# Shaping a nanobody against NADH dehydrogenase

A cysteine ends the target chain and sits in the binding site, among loops rich in aromatic and charged residues. The target is NADH dehydrogenase, possibly a single domain of it, and the binder is a 121-residue nanobody.

Target sequence: MIDSYDFGEIVIDGRRYFRDLILFPERVESGWWRREGHNLSVEDLEEVLKEKPEILIVGTGYAGLMKVSKEVRDRVKALGIELIVQRTEEACRTYNNLIQSGRKVVAALHLTC

Starting nanobody: QVQLVESGGGMVQPGGSLRLSCAASGFTFSDDYMHWVRRAPGKGPEWVSTISDDGSLISYADSVEGRFTISRDNAKNTLYLQMNSLKPEDTALYYCAKESSKGSIGALDYWGQGTQVTVSS

This is the structural model for those sequences.
Amino acid sequence: MIDSYDFGEIVIDGRRYFRDLILFPERVESGWWRREGHNLSVEDLEEVLKEKPEILIVGTGYAGLMKVSKEVRDRVKALGIELIVQRTEEACRTYNNLIQSGRKVVAALHLTC
Amino acid sequence: QVQLVESGGGMVQPGGSLRLSCAASGFTFSDDYMHWVRRAPGKGPEWVSTISDDGSLISYADSVEGRFTISRDNAKNTLYLQMNSLKPEDTALYYCAKESSKGSIGALDYWGQGTQVTVSS
């Protein structure tokens, strides 16, 4: 459960993180690395897609500057995964709401802009 | 070694203007997103503005939009913040910060020491 989010900082289950991260059903992967930090590619999502979530939430940053390409959107859709792309503040609220529903949700969150 | 040095702060009356500069060295400035962040007395950091590596994407906090203009000169390795119509609530220590764009984990890798802006009558 995400406790709070602000520019460059997120608190999850009482732990503070300062790097981009992926929320898997049973773990937090801090240090989510991308080849181009504000241009999300399919390669950047390989571990997420292996998890085969029902819903993938992508948090595009505090100001929403991380771009999600058409290639990513098409690949996620082709795998039958519901894709939600939001600024990270809203993505955090969506994540907390959806995990209460019992659905399998993964969130990939960019924490700065 | 990475260095970010802010300058241009000072005291100004409400409605006044200041131009902040951030001189960057020790890294490839044109590869990175740059940010202005401010810290008012007794408060945590507040994001002000961001500019992409080539300057094509710019965003502002609602509280400064229309009054502040971020820019960069990649040939001079310098980031700027033009601040117009200054208000007392803009009083803060202003930092520039870099974020790696190529091979990024989204962290603000390095911050300057800051330059003080004080807006009071």

All structures and outcomes here are computed, and none has been confirmed by experiment. Numbering is sequential along each chain, with no antibody scheme. Mutations are always in the binder, and target residues are marked as such. Each trial modifies the current lead, the best design so far.

## Trial 1

Problem: Does K102Q+G103D retain less predicted affinity than the starting design?

Solution: Yes, far less. In CDR3, K102 only grazes target R35, while the G103 backbone hydrogen-bonds to target W33 and R35. The variant cannot be placed reliably. Glycine may permit a backbone shape that aspartate resists, though the mutations are not separated here.

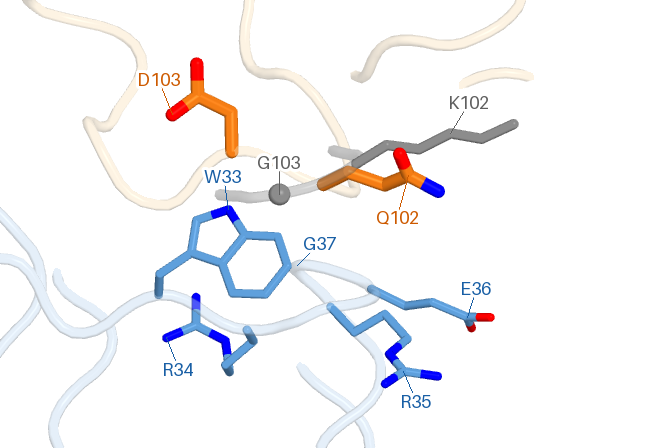
K102Q+G103D near target W33, R34 and R35, with old side chains gray, new ones orange and target residues blue. Dashes in these pictures mark polar contacts in a single prediction; a bond that most other predictions lack is treated as absent in the text.

## Trial 2

Problem: Would I105Q outcompete the current lead?

Solution: Plausibly not; they are predicted to be evenly matched. In CDR3, I105 rests against target R19, G31 and W33. Glutamine still packs against the last two and hydrogen-bonds to target R19 and the G31 backbone. These bonds may merely repay the cost of shedding water. The starting design stays.

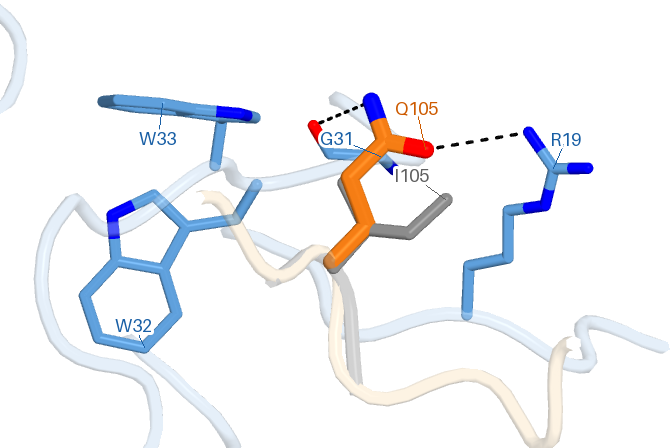
I105Q beside target R19, G31, W32 and W33.

## Trial 3

Problem: Is K102D+G106H worth synthesizing for tighter binding?

Solution: No, it is predicted to bind far worse. G106 in CDR3 lies close to target D20, R34, H110 and T112, and the variant has no dependable pose. Histidine may crowd this spot, but the charge reversal at binder position 102 could also matter.

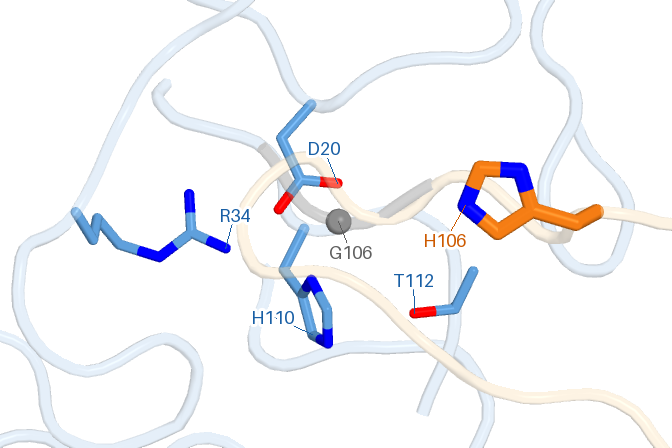
G106H laid onto the earlier design's pose, near target D20, R34, H110 and T112.

## Trial 4

Problem: Does S59T+G106Q lose or gain affinity relative to the current lead?

Solution: It loses predicted affinity. T59 in CDR2 keeps serine's contact with target L65. Q106 now presses against target D20, R34 and G37, but binder S104 and I105 lose their backbone bonds to target R34 and D20, respectively. The added bulk may displace the loop.

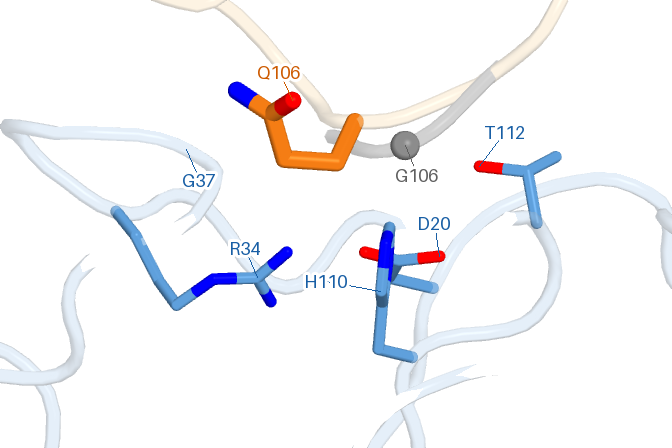
G106Q among target D20, R34, G37, H110 and T112.

## Trial 5

Problem: Does S100P+I105T lose affinity for the target?

Solution: No, it gains predicted affinity and becomes the current lead. T105 keeps isoleucine's packing and its backbone bond to target D20. Position 100 in CDR3 makes no steady contact before or after. The contacts do not explain the gain, though proline might stiffen the loop.

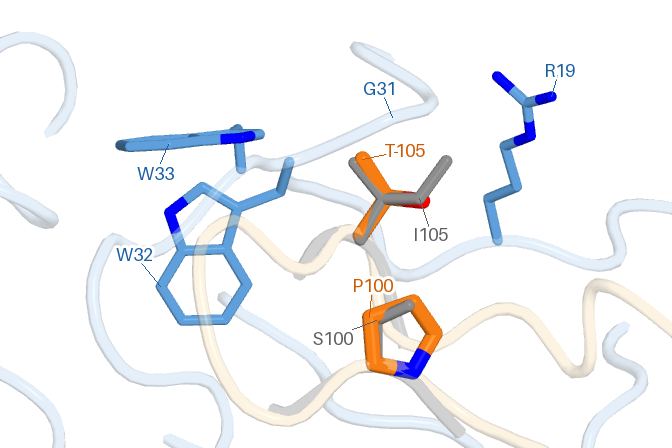
S100P+I105T with target R19, G31, W32 and W33.

## Trial 6

Problem: What is the binding consequence of T105E+G106P?

Solution: Greatly reduced binding is predicted. E105 gives up threonine's packing and the backbone bond to target D20, while P106, like glycine, makes only glancing contacts. Binder G103 and S104 also lose backbone bonds. Proline, rigid and lacking an amide hydrogen, may distort the loop, and glutamate may be repelled by target D20.

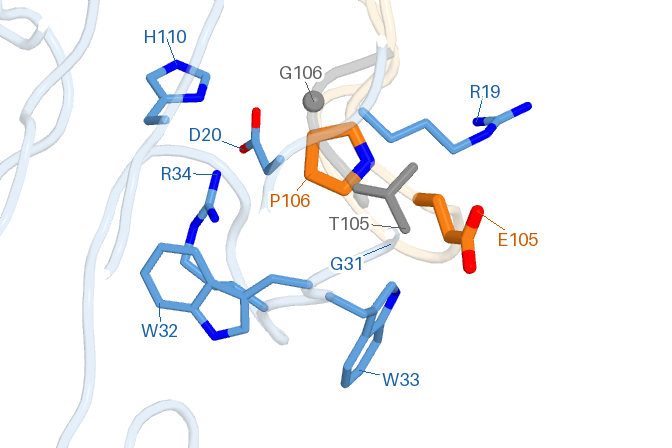
T105E+G106P near target R19, D20, W33 and R34.

## Trial 7

Problem: Does S101G+T105S retain less affinity than the current lead?

Solution: Yes, it is expected to retain less. G101 preserves the backbone bond to target G37. S105 hydrogen-bonds to target R19 but stops packing against it and target W33. Either threonine's missing methyl group or a floppier CDR3 could be responsible.

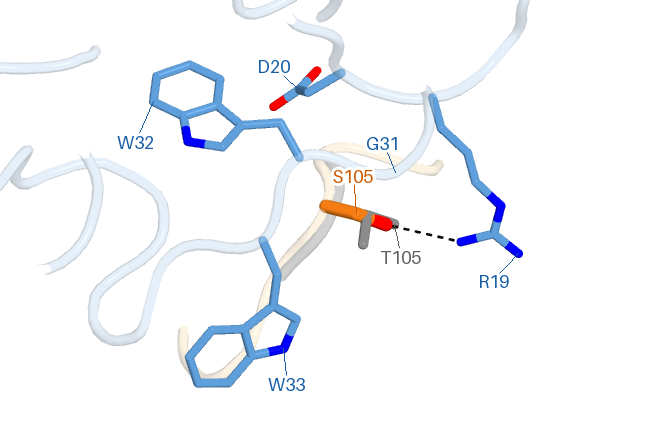
T105S beside target R19, D20, G31 and W33.

## Trial 8

Problem: Would E99Y+A107I outcompete the current lead?

Solution: Yes, it is predicted to, and both CDR3 mutations are carried forward. Like glutamate, Y99 hydrogen-bonds to target T112, but it also lies against target H38 and C113 and bonds to the latter's backbone. I107 packs against target F18 and R19, which alanine scarcely reaches. Both larger side chains plausibly fill spare room, so neither takes sole credit.

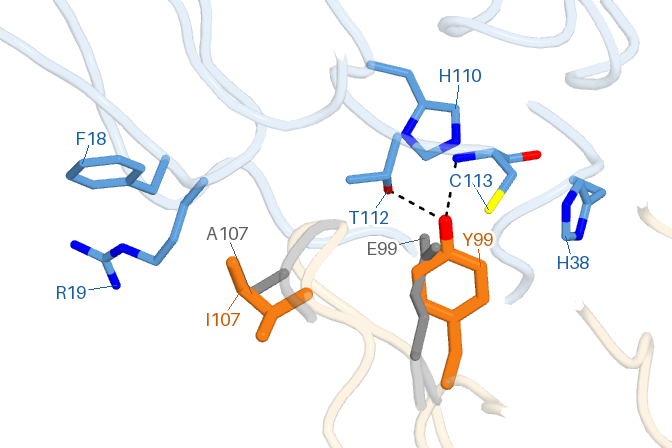
E99Y+A107I with target F18, R19, H38, T112 and C113.

## Trial 9

Problem: Is Y33Q+H35L worth making if the goal is tighter binding?

Solution: No, modelled binding is much weaker. Both CDR1 positions keep their partners, target H38 and C113, while Q33 adds target L65 and L35 adds target F7. However, binder Y99 trades its bond to target T112 for others, and framework W47 leaves target C113. The new contacts may come at the cost of better ones.

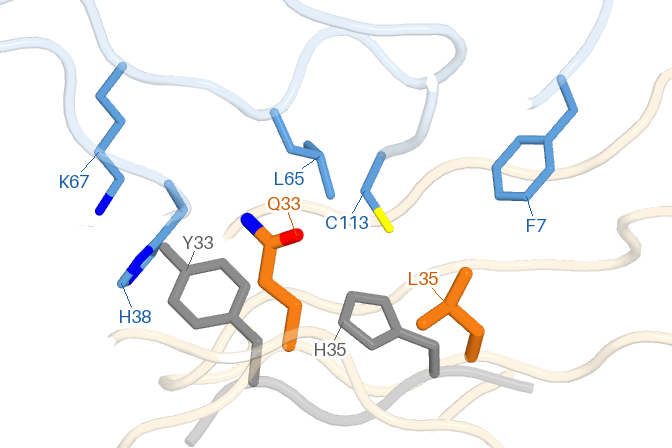
Y33Q+H35L near target F7, H38, L65 and C113.

## Trial 10

Problem: Does Y99N+G106N gain or lose affinity?

Solution: It loses a great deal of predicted affinity, and no trustworthy pose emerges. Asparagine is probably too short to replace Y99 against target H38 and C113. At binder position 106, it may also disturb glycine's backbone bond to target T112.

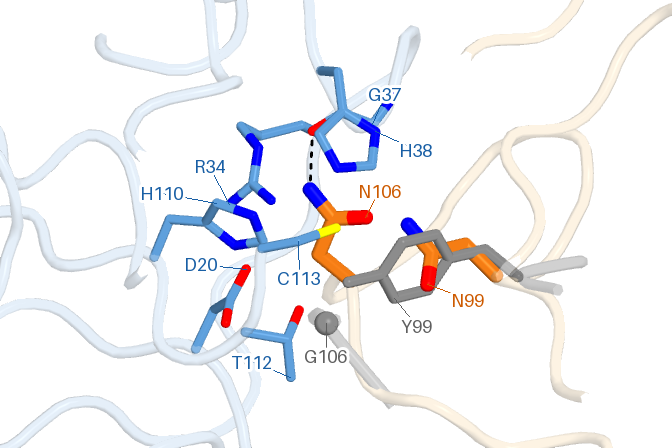
Y99N+G106N with target D20, H38, T112 and C113.

## Trial 11

Problem: Does L57Y+Y99Q lose affinity for the target?

Solution: Yes, computed affinity falls sharply. In CDR2, L57 only brushes target K67, whereas Y57 settles against target L65. Q99, however, loses tyrosine's packing and its bonds to target T112 and C113, which is the likelier cause.

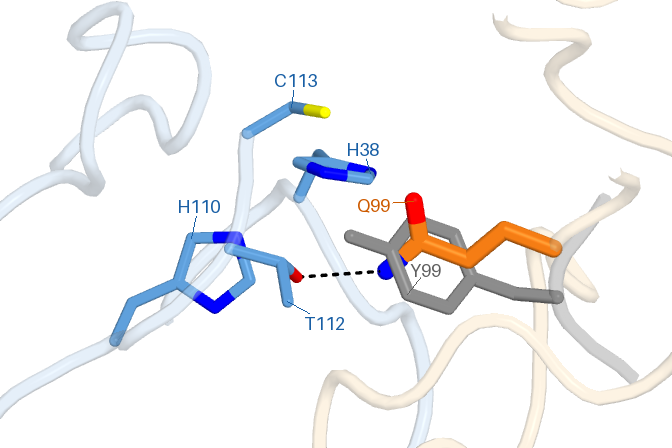
Y99Q beside target H38, H110, T112 and C113.

## Trial 12

Problem: What does Y33H do to binding?

Solution: It reduces predicted binding. H33 still meets target H38 and adds target L65, but binder S59 loses target L65 and binder T105 loses target W32. Tyrosine's larger ring may seat the nanobody better.

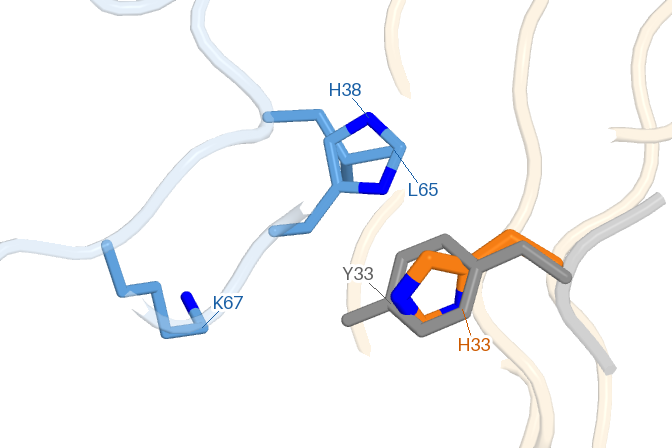
Y33H near target H38, L65 and K67.

## Trial 13

Problem: Does Y33H+K102Q retain less affinity than the current lead?

Solution: Yes, it is predicted to retain less. H33 again touches target H38 and L65, and Q102, like lysine, only skims target W33 and R35. The result resembles Y33H alone, suggesting that K102Q matters little and that G103D is the likelier culprit in trial 1.

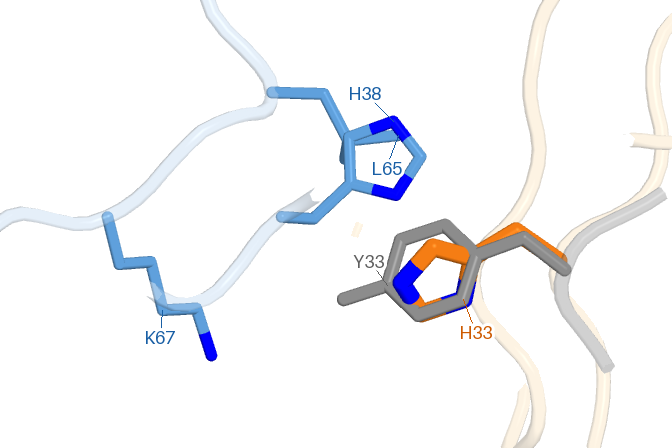
Y33H with target H38, L65 and K67.

## Trial 14

Problem: Would S59F outcompete the current lead?

Solution: Plausibly not; their modelled binding is about equal, so serine stays. Both side chains contact target L65. Phenylalanine suits a leucine neighbor chemically but finds no additional partner, suggesting a tolerant position.

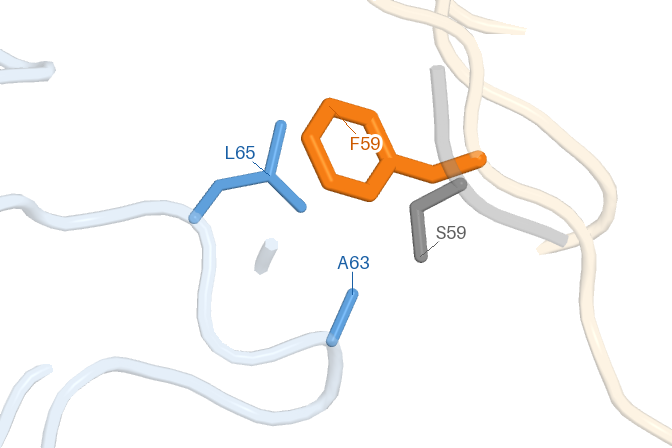
S59F beside target A63 and L65.

## Trial 15

Problem: Is S104H worth synthesizing for tighter binding?

Solution: Yes, likely so: predicted binding improves, and it becomes the current lead. H104 keeps the backbone bond to target R34 and adds packing against target G37. Glycine leaves its backbone exposed, which plausibly gives a flat ring somewhere to rest.

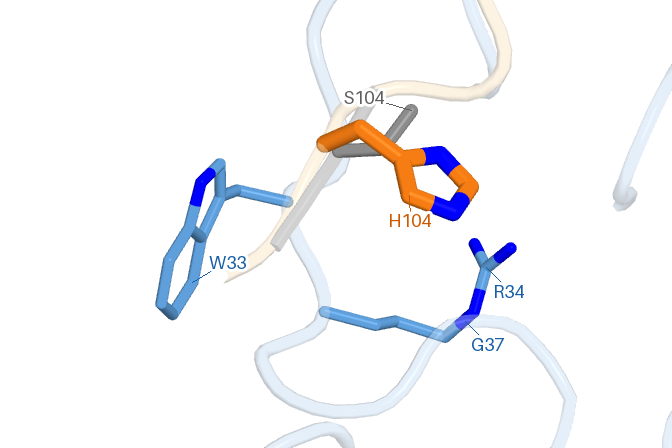
S104H near target W33, R34 and G37.

## Trial 16

Problem: Does Y99E+H104G lose or gain affinity relative to the current lead?

Solution: It is expected to lose heavily. E99 bonds to target T112 but lacks tyrosine's contacts with target H38 and C113. G104 keeps its backbone bond but no longer covers target G37. New backbone bonds elsewhere in CDR3 apparently cannot make up for the two rings.

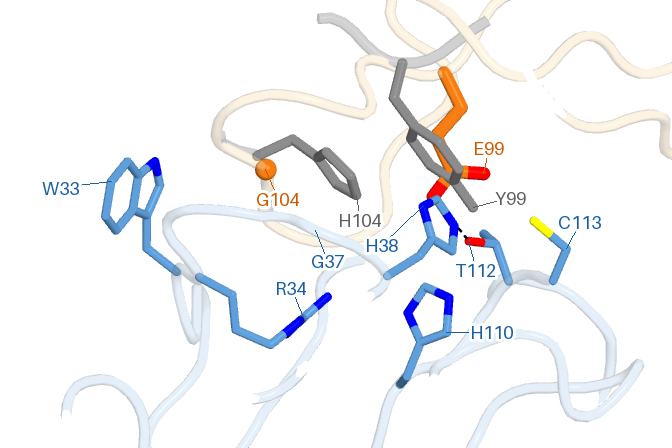
Y99E+H104G with target R34, G37, H38, T112 and C113.

## Trial 17

Problem: Does H104R lose affinity for the target?

Solution: Yes, the predicted loss is large. Histidine's fit against target G37 gives way to an uncertain pose, so contacts cannot show why. A long, positive arginine may be unwelcome near target R34 and R35.

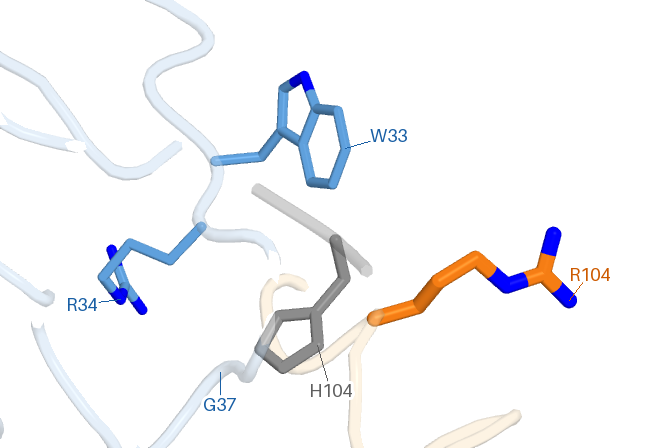
H104R beside target W33, R34 and G37.

## Trial 18

Problem: How does Y33M+Y99L affect binding?

Solution: Computed binding is greatly reduced. M33 keeps contact with target H38 and adds target L65, but L99 hardly reaches target H38 and T112. Leucine has no hydroxyl to reproduce tyrosine's hydrogen bonds, and both mutations may contribute.

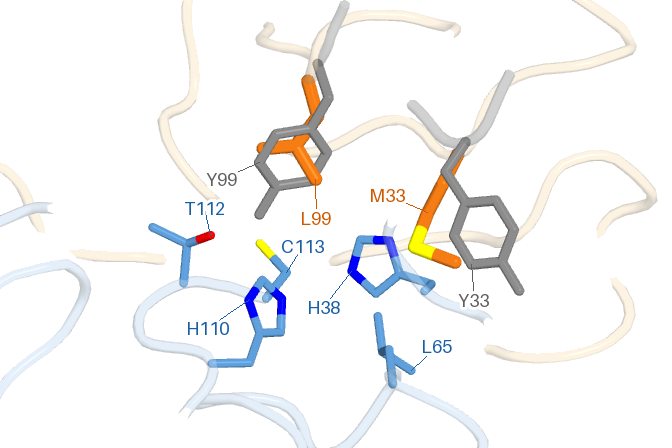
Y33M+Y99L near target H38, L65, T112 and C113.

## What this target wants

The best design comes from trial 15. It carries E99Y+S100P+S104H+I105T+A107I, all in CDR3, and is predicted to bind far better than the start, with a confidently modelled interface.

Final nanobody: QVQLVESGGGMVQPGGSLRLSCAASGFTFSDDYMHWVRRAPGKGPEWVSTISDDGSLISYADSVEGRFTISRDNAKNTLYLQMNSLKPEDTALYYCAKYPSKGHTGILDYWGQGTQVTVSS

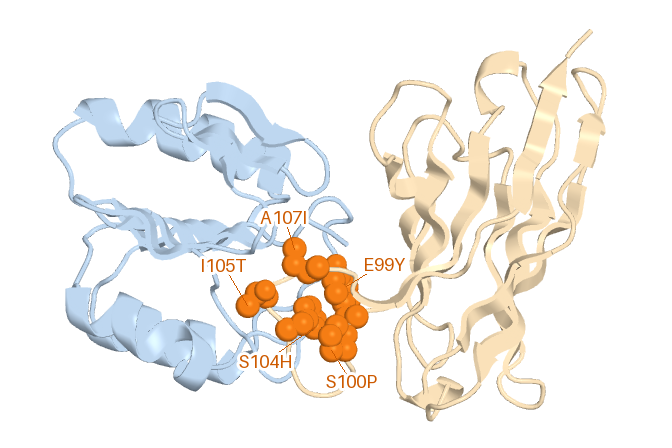
The whole final complex, with the target pale blue, the binder pale orange and side chains that differ from the start as orange spheres.

The predictions favor a CDR3 whose backbone, from positions 103 to 106, hydrogen-bonds to target R35, R34, D20 and T112. They favor tyrosine at 99, combining packing and hydrogen bonds around target H38, T112 and C113, and histidine at 104 against target G37. Threonine at 105 fits against target R19 and G31 to W33, isoleucine at 107 covers target F18 and R19, and proline at 100 may brace the loop. Only S104H shows its benefit in isolation.

Outside CDR3, the predictions favor keeping Y33 against target H38 and H35 against target C113. Framework V37, P45 and W47 supply a hydrophobic surface for target F7, while binder position 59 accepts serine or phenylalanine beside target L65.

They disfavor arginine at binder position 104 and histidine at 33. Every variant that replaces binder Y99, G103 or G106 also fares worse, although each carries a second mutation. The safer predicted choice is to keep that tyrosine and both glycines, and to be wary of new contacts that displace existing hydrogen bonds.